The target is a VapC family toxin from a type II toxin-antitoxin system in Gemmataceae: MLYLLDTDTFSLYLRGHLKVLGQVINHPASDLAVPIISVEELWSGWWTATRQAKSTGQAAYAYDQLTGTINELKNWLVVSFPDPAILRYHGLQRQKLNIGGNDLKIAAIALELSAVVVTRNTRDFGRVAGLALEDWSQ

The starting binder is a nanobody, numbered sequentially along its chain: QVQLQESGGGLVQAGGSLRLSCAGSGRISDFSILAWFRQAPGKEREFVSSIRRNNDQIVYRDSVKGRFTIARDNAANAVYLQMNSLKPEDTAVYYCAAVSGGAGEKYWGQGTQVTVSS

A model of the two together, with the target as the first chain:
């Protein structure tokens, strides 16, 4: 069973959240993945932090976080957003589920792969029909 | 293939202390995460503590925080779990776990029994 960690869950793992960390350790590497969408979100966040830094210390911290994230991702399966998943995403958009665009992209990837989305946002993801969900923070 | 072996378990009275050791056939400095789990009879294996490479991050289960201390000794090629103020609820088989890189290969020891009598 493939588990696809959303951006928030992967961030909890990076920060050492007890329950998320325990789950990651308890699953074989072949069952774990991060969608490219989450990589994009994390990159965008630290990129913004480098632009908004008001001191050399803040800038160094932001670049250290970006570096740490990249080094961690070297050891993770990162799943792309290919044509079939993009088509699913467009179909989900037409349903007007009031779910953020990036979350819909993650859902589309997961449906294409028959993966479980690991997220704390089970309310929003729960609006996507046929999507398996888990919350590893609980 | 890495082999992990725990030692230092045993029977101890409530309030007592034990120090668990985990040694491996590989270099423990090569693992991104070293961790301790435990499993009581009829229960799922549960996370106890972990340490990430370079001691940037140590995590404890809330119920052991302040009582247990994880430490890594790269020169001795071992990871330790110092367990103080032991309670009967700490009774379990304790497992050492190691992770090679982020979501990489996971290695588990055979376990060592810890029994805390009231």
């Amino acid at each position: 069973m493939l588990y696809l960690l959303d951006t928030d869950t992967f961030s909890l793992y990076l920060r050492g959240h007890l329950k998320v960390l325990g789950q990651v350790i308890n699953h074989p590497a072949s069952d774990l993945a991060v969608p490219i969408i989450s990589v994009e979100e994390l990159w965008s966040g630290w990129w913004t932090a480098t632009r908004q830094a008001k001191s050399t210390g803040q800038a160094a911290y932001a670049y250290d976080q970006l570096t740490g994230t990249i080094n961690e991702l070297k050891n993770w399966l990162v799943v792309s957003f290919p044509d079939p998943a993009i088509l699913r995403y467009h179909g989900l958009q037409r349903q007007k589920l009031n779910i953020g665009g990036n979350d819909l992209k993650i859902a589309a990837i997961a449906l294409e792969l028959s993966a479980v989305v690991v997220t704390r946002n089970t309310r929003d993801f729960g609006r996507v029909a046929g999507l398996a969900l888990e919350d590893w923070s609980q | 293939q890495v082999q992990l072996q725990e030692s230092g378990g045993g029977l101890v009275q409530a309030g007592g202390s034990l120090r668990l050791s985990c040694a491996g056939s590989g270099r423990i400095s090569d693992f991104s995460i070293l961790a301790w789990f435990r499993q009581a009879p009829g229960k799922e294996r549960e996370f106890v503590s972990s340490i990430r490479r370079n001691n940037d991050q140590i995590v404890y289960r809330d119920s052991v925080k302040g009582r247990f201390t994880i430490a890594r000794d790269n020169a001795a090629n071992a990871v330790y779990l110092q367990m103080n103020s032991l309670k009967p609820e700490d009774t379990a088989v304790y497992y050492c776990a190691a992770v090679s890189g982020g979501a990489g290969e996971k290695y588990w020891g055979q376990g060592t029994q810890v029994t805390v009598s009231s």

The site is mostly helical. The nanobody's framework residues Phe37, Phe47 and Trp108 cover a largely hydrophobic target patch that includes Leu18, Leu21 and Ile25. In CDR2, Arg52 and Gln57 hydrogen bond to the target backbone from Tyr13 to Arg15, while CDR3 reaches the target's Asn75 and Trp76. All structures and binding changes here come from predictions of each variant's interface, not from measurements.

## Step 1: Position 55 in CDR2

N55F is computed to be favorable. Asn55 has no lasting contact with the target, whereas the phenylalanine rests against its Leu14, Gln65 and Gly68. Next door, the binder's Asn54 gains hydrogen bonds to the target's Glu72 and Gly68 backbone, though binder Ile33 leaves target Tyr13. The ring probably helps by covering helix surface left open by glycine's lack of a side chain. This variant becomes the current lead.

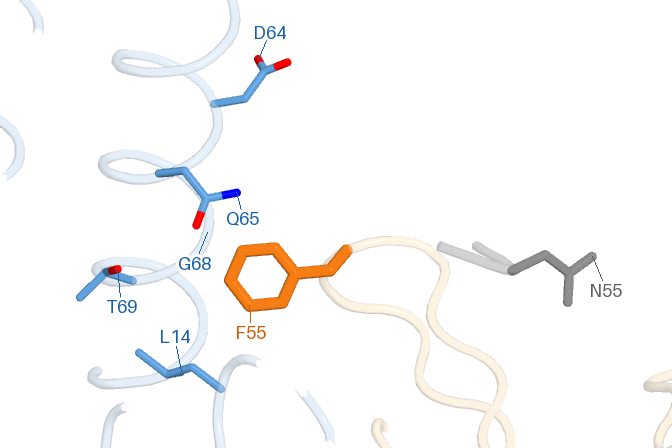
N55F near target Leu14, Gln65 and Gly68, with the old binder laid onto the new pose, the old side chain gray, the new one orange and target residues blue. These views use one predicted model apiece and draw its polar contacts as dashes; the text counts only contacts that most of the models share.

## Step 2: Position 54 in CDR2

With N54I, computed binding goes down sharply. Isoleucine touches the target's Asn71, but its hydrocarbon side chain cannot reproduce asparagine's hydrogen bonds to Gly68 and Glu72. Losing them plausibly contributes to the drop in this setting, and Asn54 stays.

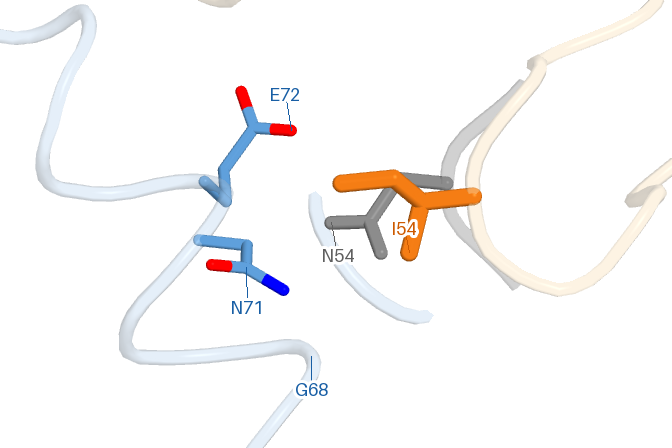
N54I beside target Gly68, Asn71 and Glu72.

## Step 3: Position 103 in CDR3

A103G raises computed binding. Alanine lies against the target's Leu32 and Trp76 and forms a backbone hydrogen bond with Asn75, while glycine only grazes them. Its neighbors take over: the backbones of binder Gly104 and Gly102 now bond to target Asn75 and Glu72, respectively, although binder Asn54 loses its bond to Glu72. Added flexibility may let the loop settle differently. The current lead now carries N55F + A103G.

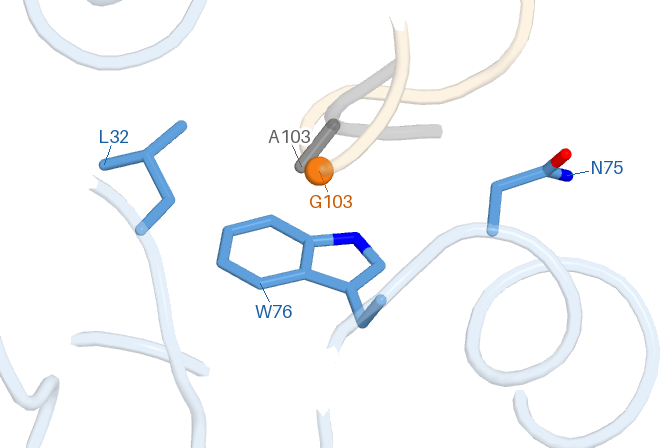
A103G with target Leu32, Asn75 and Trp76.

## Step 4: Position 100 in CDR3

S100P leaves computed binding about level. Serine and proline both just brush the target's Asn75, and a new hydrogen bond from binder Lys106 to the target's Val24 backbone brings no clear benefit. The loop seems to tolerate a rigid residue here, but the replacement is not kept.

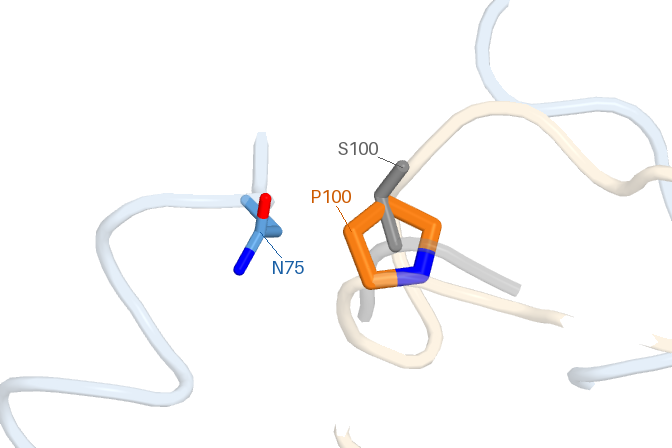
S100P next to target Asn75.

## Step 5: Position 103 in CDR3

G103V is computed to be roughly neutral. Valine, like glycine, makes only glancing contact, here with the target's Ala29 and Asn75. Binder Gly102 loses its hydrogen bonds to target Tyr13 and Glu72, while binder Asn54 regains one to Glu72. These shifts may offset each other, and the current lead keeps Gly103.

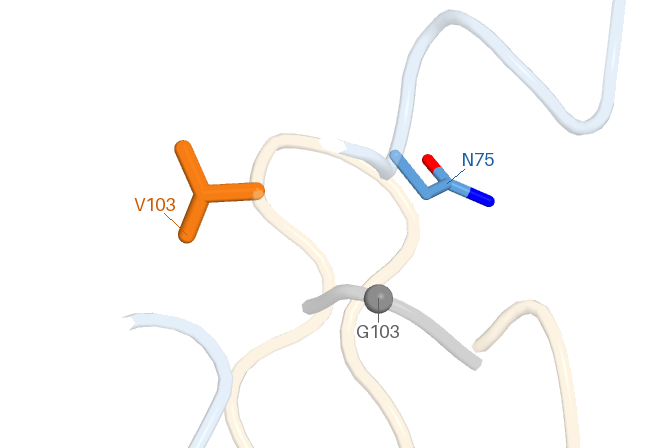
G103V near target Asn75, with the old binder laid onto the new pose.

## Step 6: Position 54 in CDR2

N54I, now alongside Gly103, is computed to be unfavorable. Asn54 only skims the target in the current lead, so lost side-chain hydrogen bonds cannot account for this decline. Isoleucine actually sits more closely against the target's Gly68 and Asn71, while binder Trp108 loses contact with target Asn26. The contacts offer no clear explanation, and the replacement is dropped.

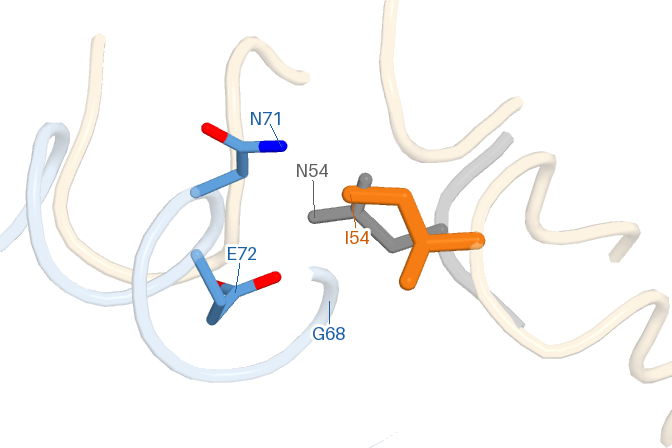
N54I in the Gly103 background, with target Gly68, Asn71 and Glu72.

## Step 7: Position 104 in CDR3

Computed binding goes down steeply with G104L. Leucine preserves glycine's backbone hydrogen bond to the target's Asn75 and adds contact with Ala29, Asn75 and Trp76. However, binder Gly102 loses its bonds to target Tyr13 and Glu72. Step 5 loses those too without a net penalty, so the cost may lie in fitting a bulky residue into a loop shape that suits glycine. Gly104 stays.

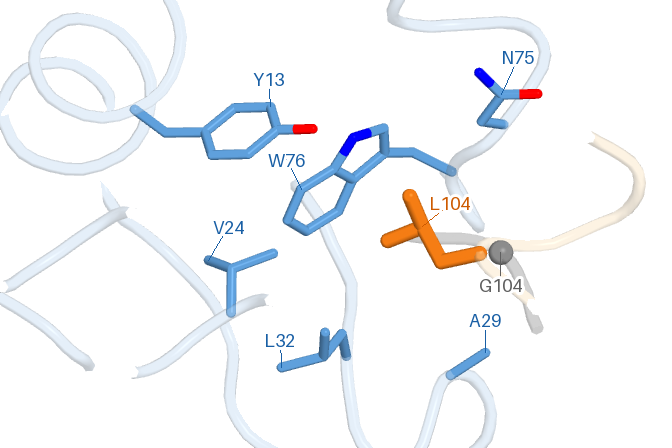
G104L amid target Tyr13, Ala29, Asn75 and Trp76.

## Step 8: Position 55 in CDR2

F55W makes little difference to computed binding. Tryptophan retains phenylalanine's contacts with the target's Leu14, Gln65 and Gly68, extends to Asp64 and Thr69, and hydrogen bonds to the Asp64 backbone. Phenylalanine apparently captures most of what an aromatic ring can offer here, and it remains in the current lead.

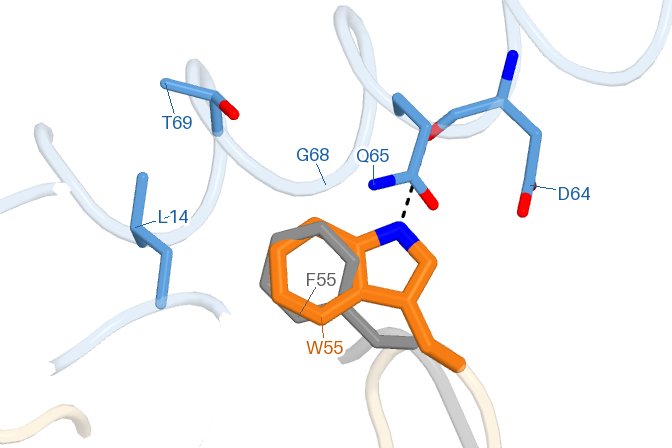
F55W against target Leu14, Asp64, Gln65, Gly68 and Thr69.

## Step 9: Position 33 in CDR1

With I33G, computed binding holds about steady. Removing the side chain ends its contact with the target's Tyr13. Meanwhile, binder Arg52 reaches target Leu21 and binder Asn54 bonds to target Glu72. Either the isoleucine contributes little or these adjustments compensate. The current lead is unchanged.

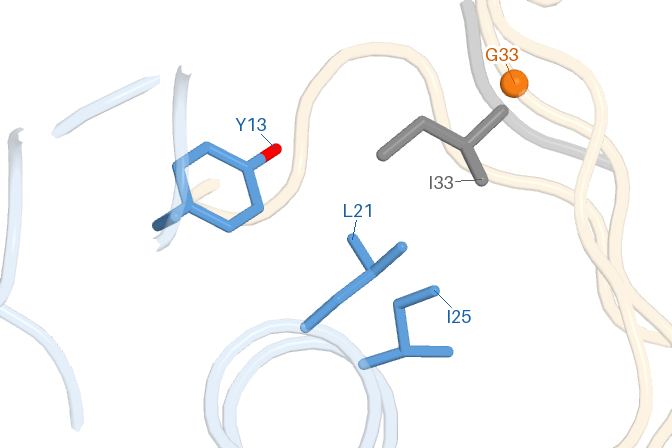
I33G with target Tyr13, Leu21 and Ile25.

## Step 10: Position 59 in CDR2

V59Q lowers computed binding. Valine touches the target's Gly16 and Leu21, whereas glutamine touches Gly16 and Leu18, and binder Arg52 loses its hydrogen bond to the target's Leu14 backbone. A longer, polar side chain probably suits this leucine-lined spot less well than a compact hydrophobic one. Val59 is retained.

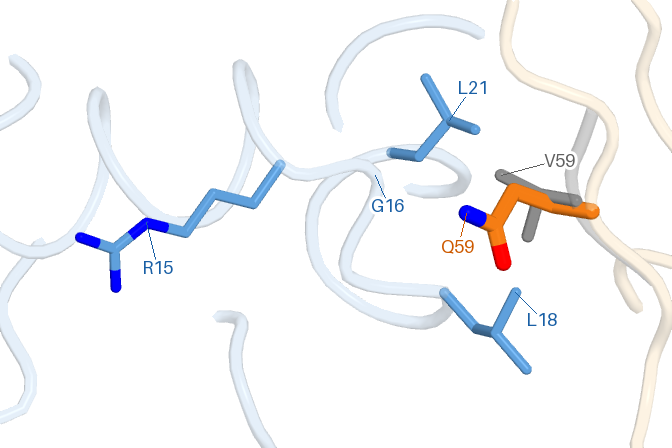
V59Q near target Gly16, Leu18 and Leu21.

## Step 11: Position 52 in CDR2

R52L is computed to be strongly unfavorable. Arginine lies along the target's Tyr13 and hydrogen bonds to the backbone of Tyr13 and Leu14. Leucine cannot donate those bonds and only grazes Gly16 and Leu21. The losses spread through CDR2: Phe55 leaves the target's Leu14 and Gly68, and Gln57 loses its bond to Leu14. Arg52 appears to anchor the whole loop, and it stays.

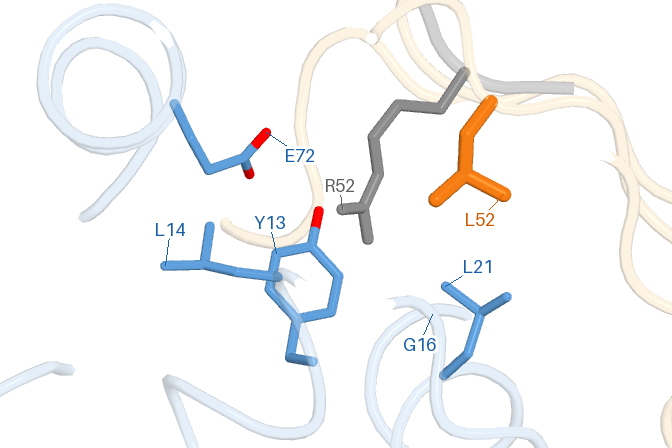
R52L with target Tyr13, Leu14, Gly16 and Leu21.

## Step 12: Positions 32, 54, 99 and 103

With S32N + N54I + V99A + G103A, computed binding goes up. In CDR1, Asn32 hydrogen bonds to the target's Glu72, where serine had no lasting contact. Ile54 fits against the target's Gly68, Asn71 and Glu72, which asparagine only skimmed. In CDR3, Ala99 gives up most of valine's contact with target Ile25, while Ala103 meets target Trp76 and bonds to the Asn75 backbone.

Elsewhere, binder Ser100 and Gly102 also engage target Asn75, and binder Arg52 gains contact with Glu72 while losing its bond to Leu14. No single replacement can take the credit. Since N54I alone is unfavorable in steps 2 and 6, and step 3 favors glycine at 103, these residues seem to depend on their surroundings. The whole set enters the current lead.

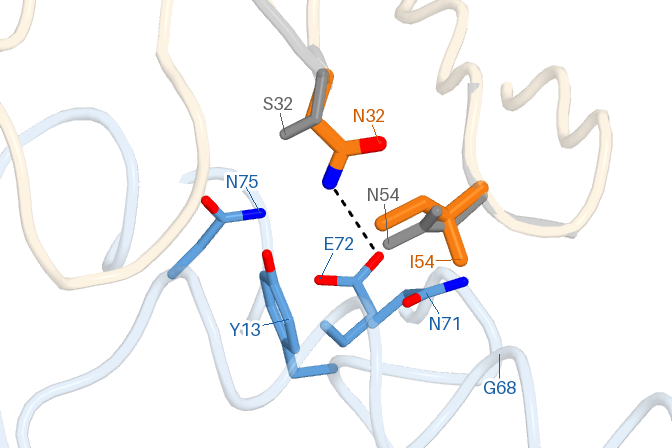
N54I and S32N with target Tyr13, Gly68, Asn71, Glu72 and Asn75.

## Step 13: Position 101 in CDR3

G101S is computed to be unfavorable. Serine makes firmer contact with the target's Asn75 than glycine does, but binder Asn32 and Arg52 both lose their hold on target Glu72, and binder Ile33 shifts from target Tyr13 to Ile25. Even a small side chain here may disturb the neighboring loops. Gly101 stays.

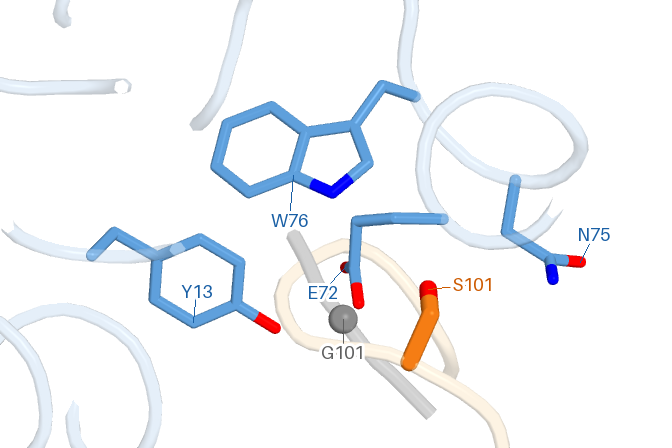
G101S among target Tyr13, Glu72, Asn75 and Trp76.

## Step 14: Position 103 in CDR3

Computed binding goes down with A103P. Alanine's contacts with the target's Asn75 and Trp76 disappear, along with its backbone hydrogen bond, and proline finds no stable partner. Unlike glycine, alanine and valine, proline has no backbone NH and tightly restricts the chain, either of which could hinder this loop. The current lead keeps Ala103.

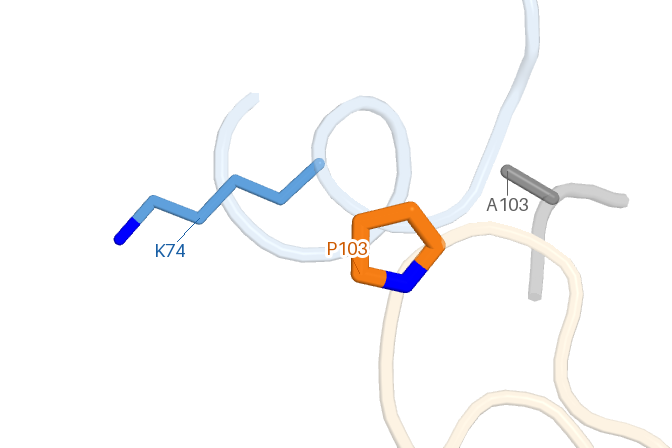
A103P near target Lys74, with the old binder laid onto the new pose.

## Step 15: Position 59 in CDR2

V59Y sends computed binding far down. Valine nestles against the target's Gly16 and Leu18, but with tyrosine the complex cannot be placed reliably, so its contacts are unknown. Together with the glutamine result, this suggests limited room for larger side chains. The replacement is not kept.

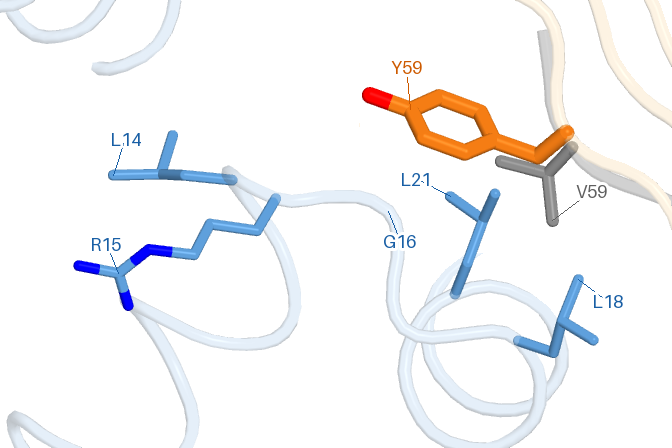
V59Y with target Leu14, Arg15, Gly16, Leu18 and Leu21.

## What this target wants

The best design comes from step 12 and differs from the start by S32N + N54I + F at position 55 (N55F) + V99A. Its interface is confidently modelled, and its computed binding is far above that of the starting nanobody.

Final sequence: QVQLQESGGGLVQAGGSLRLSCAGSGRISDFNILAWFRQAPGKEREFVSSIRRIFDQIVYRDSVKGRFTIARDNAANAVYLQMNSLKPEDTAVYYCAAASGGAGEKYWGQGTQVTVSS

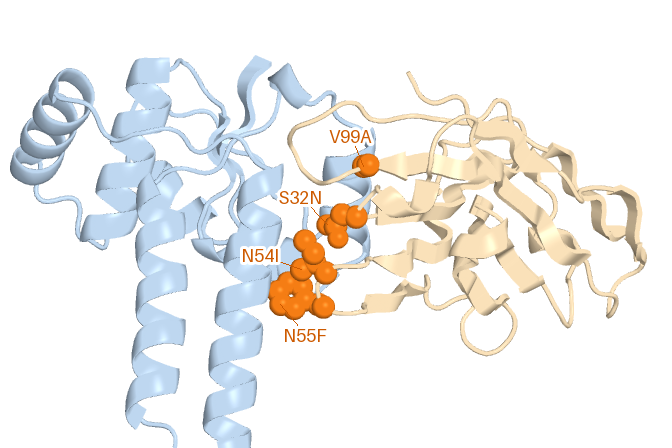
The final complex, with the target pale blue, the binder pale orange and side chains that differ from the start shown as orange spheres.

The predictions favor a binder anchored through CDR2. Arg52 hydrogen bonds to the target's Tyr13 backbone and, in the final design, forms a salt bridge with Glu72, while Gln57 bonds to the target backbone at Leu14 and Arg15. Position 55 prefers an aromatic ring over the target's Leu14 and Gly68, with tryptophan no better than phenylalanine. Position 59 prefers compact valine to glutamine or tyrosine. Framework residues Phe37, Phe47 and Trp108, never varied here, cover the hydrophobic patch.

In CDR3, the predictions favor small residues that bring the backbone up to the target's Asn75: glycine at 101 and 104, and alanine or glycine at 103 depending on context, with valine tolerated in place of glycine. Ile54 is favored only as part of the set with Asn32, Ala99 and Ala103, in which binder positions 32, 52 and 54 converge on the target's Glu72. The replacements to avoid are those that remove Arg52, enlarge position 59, add side chains at 101 or 104, or put proline at 103, even when they create new local contacts.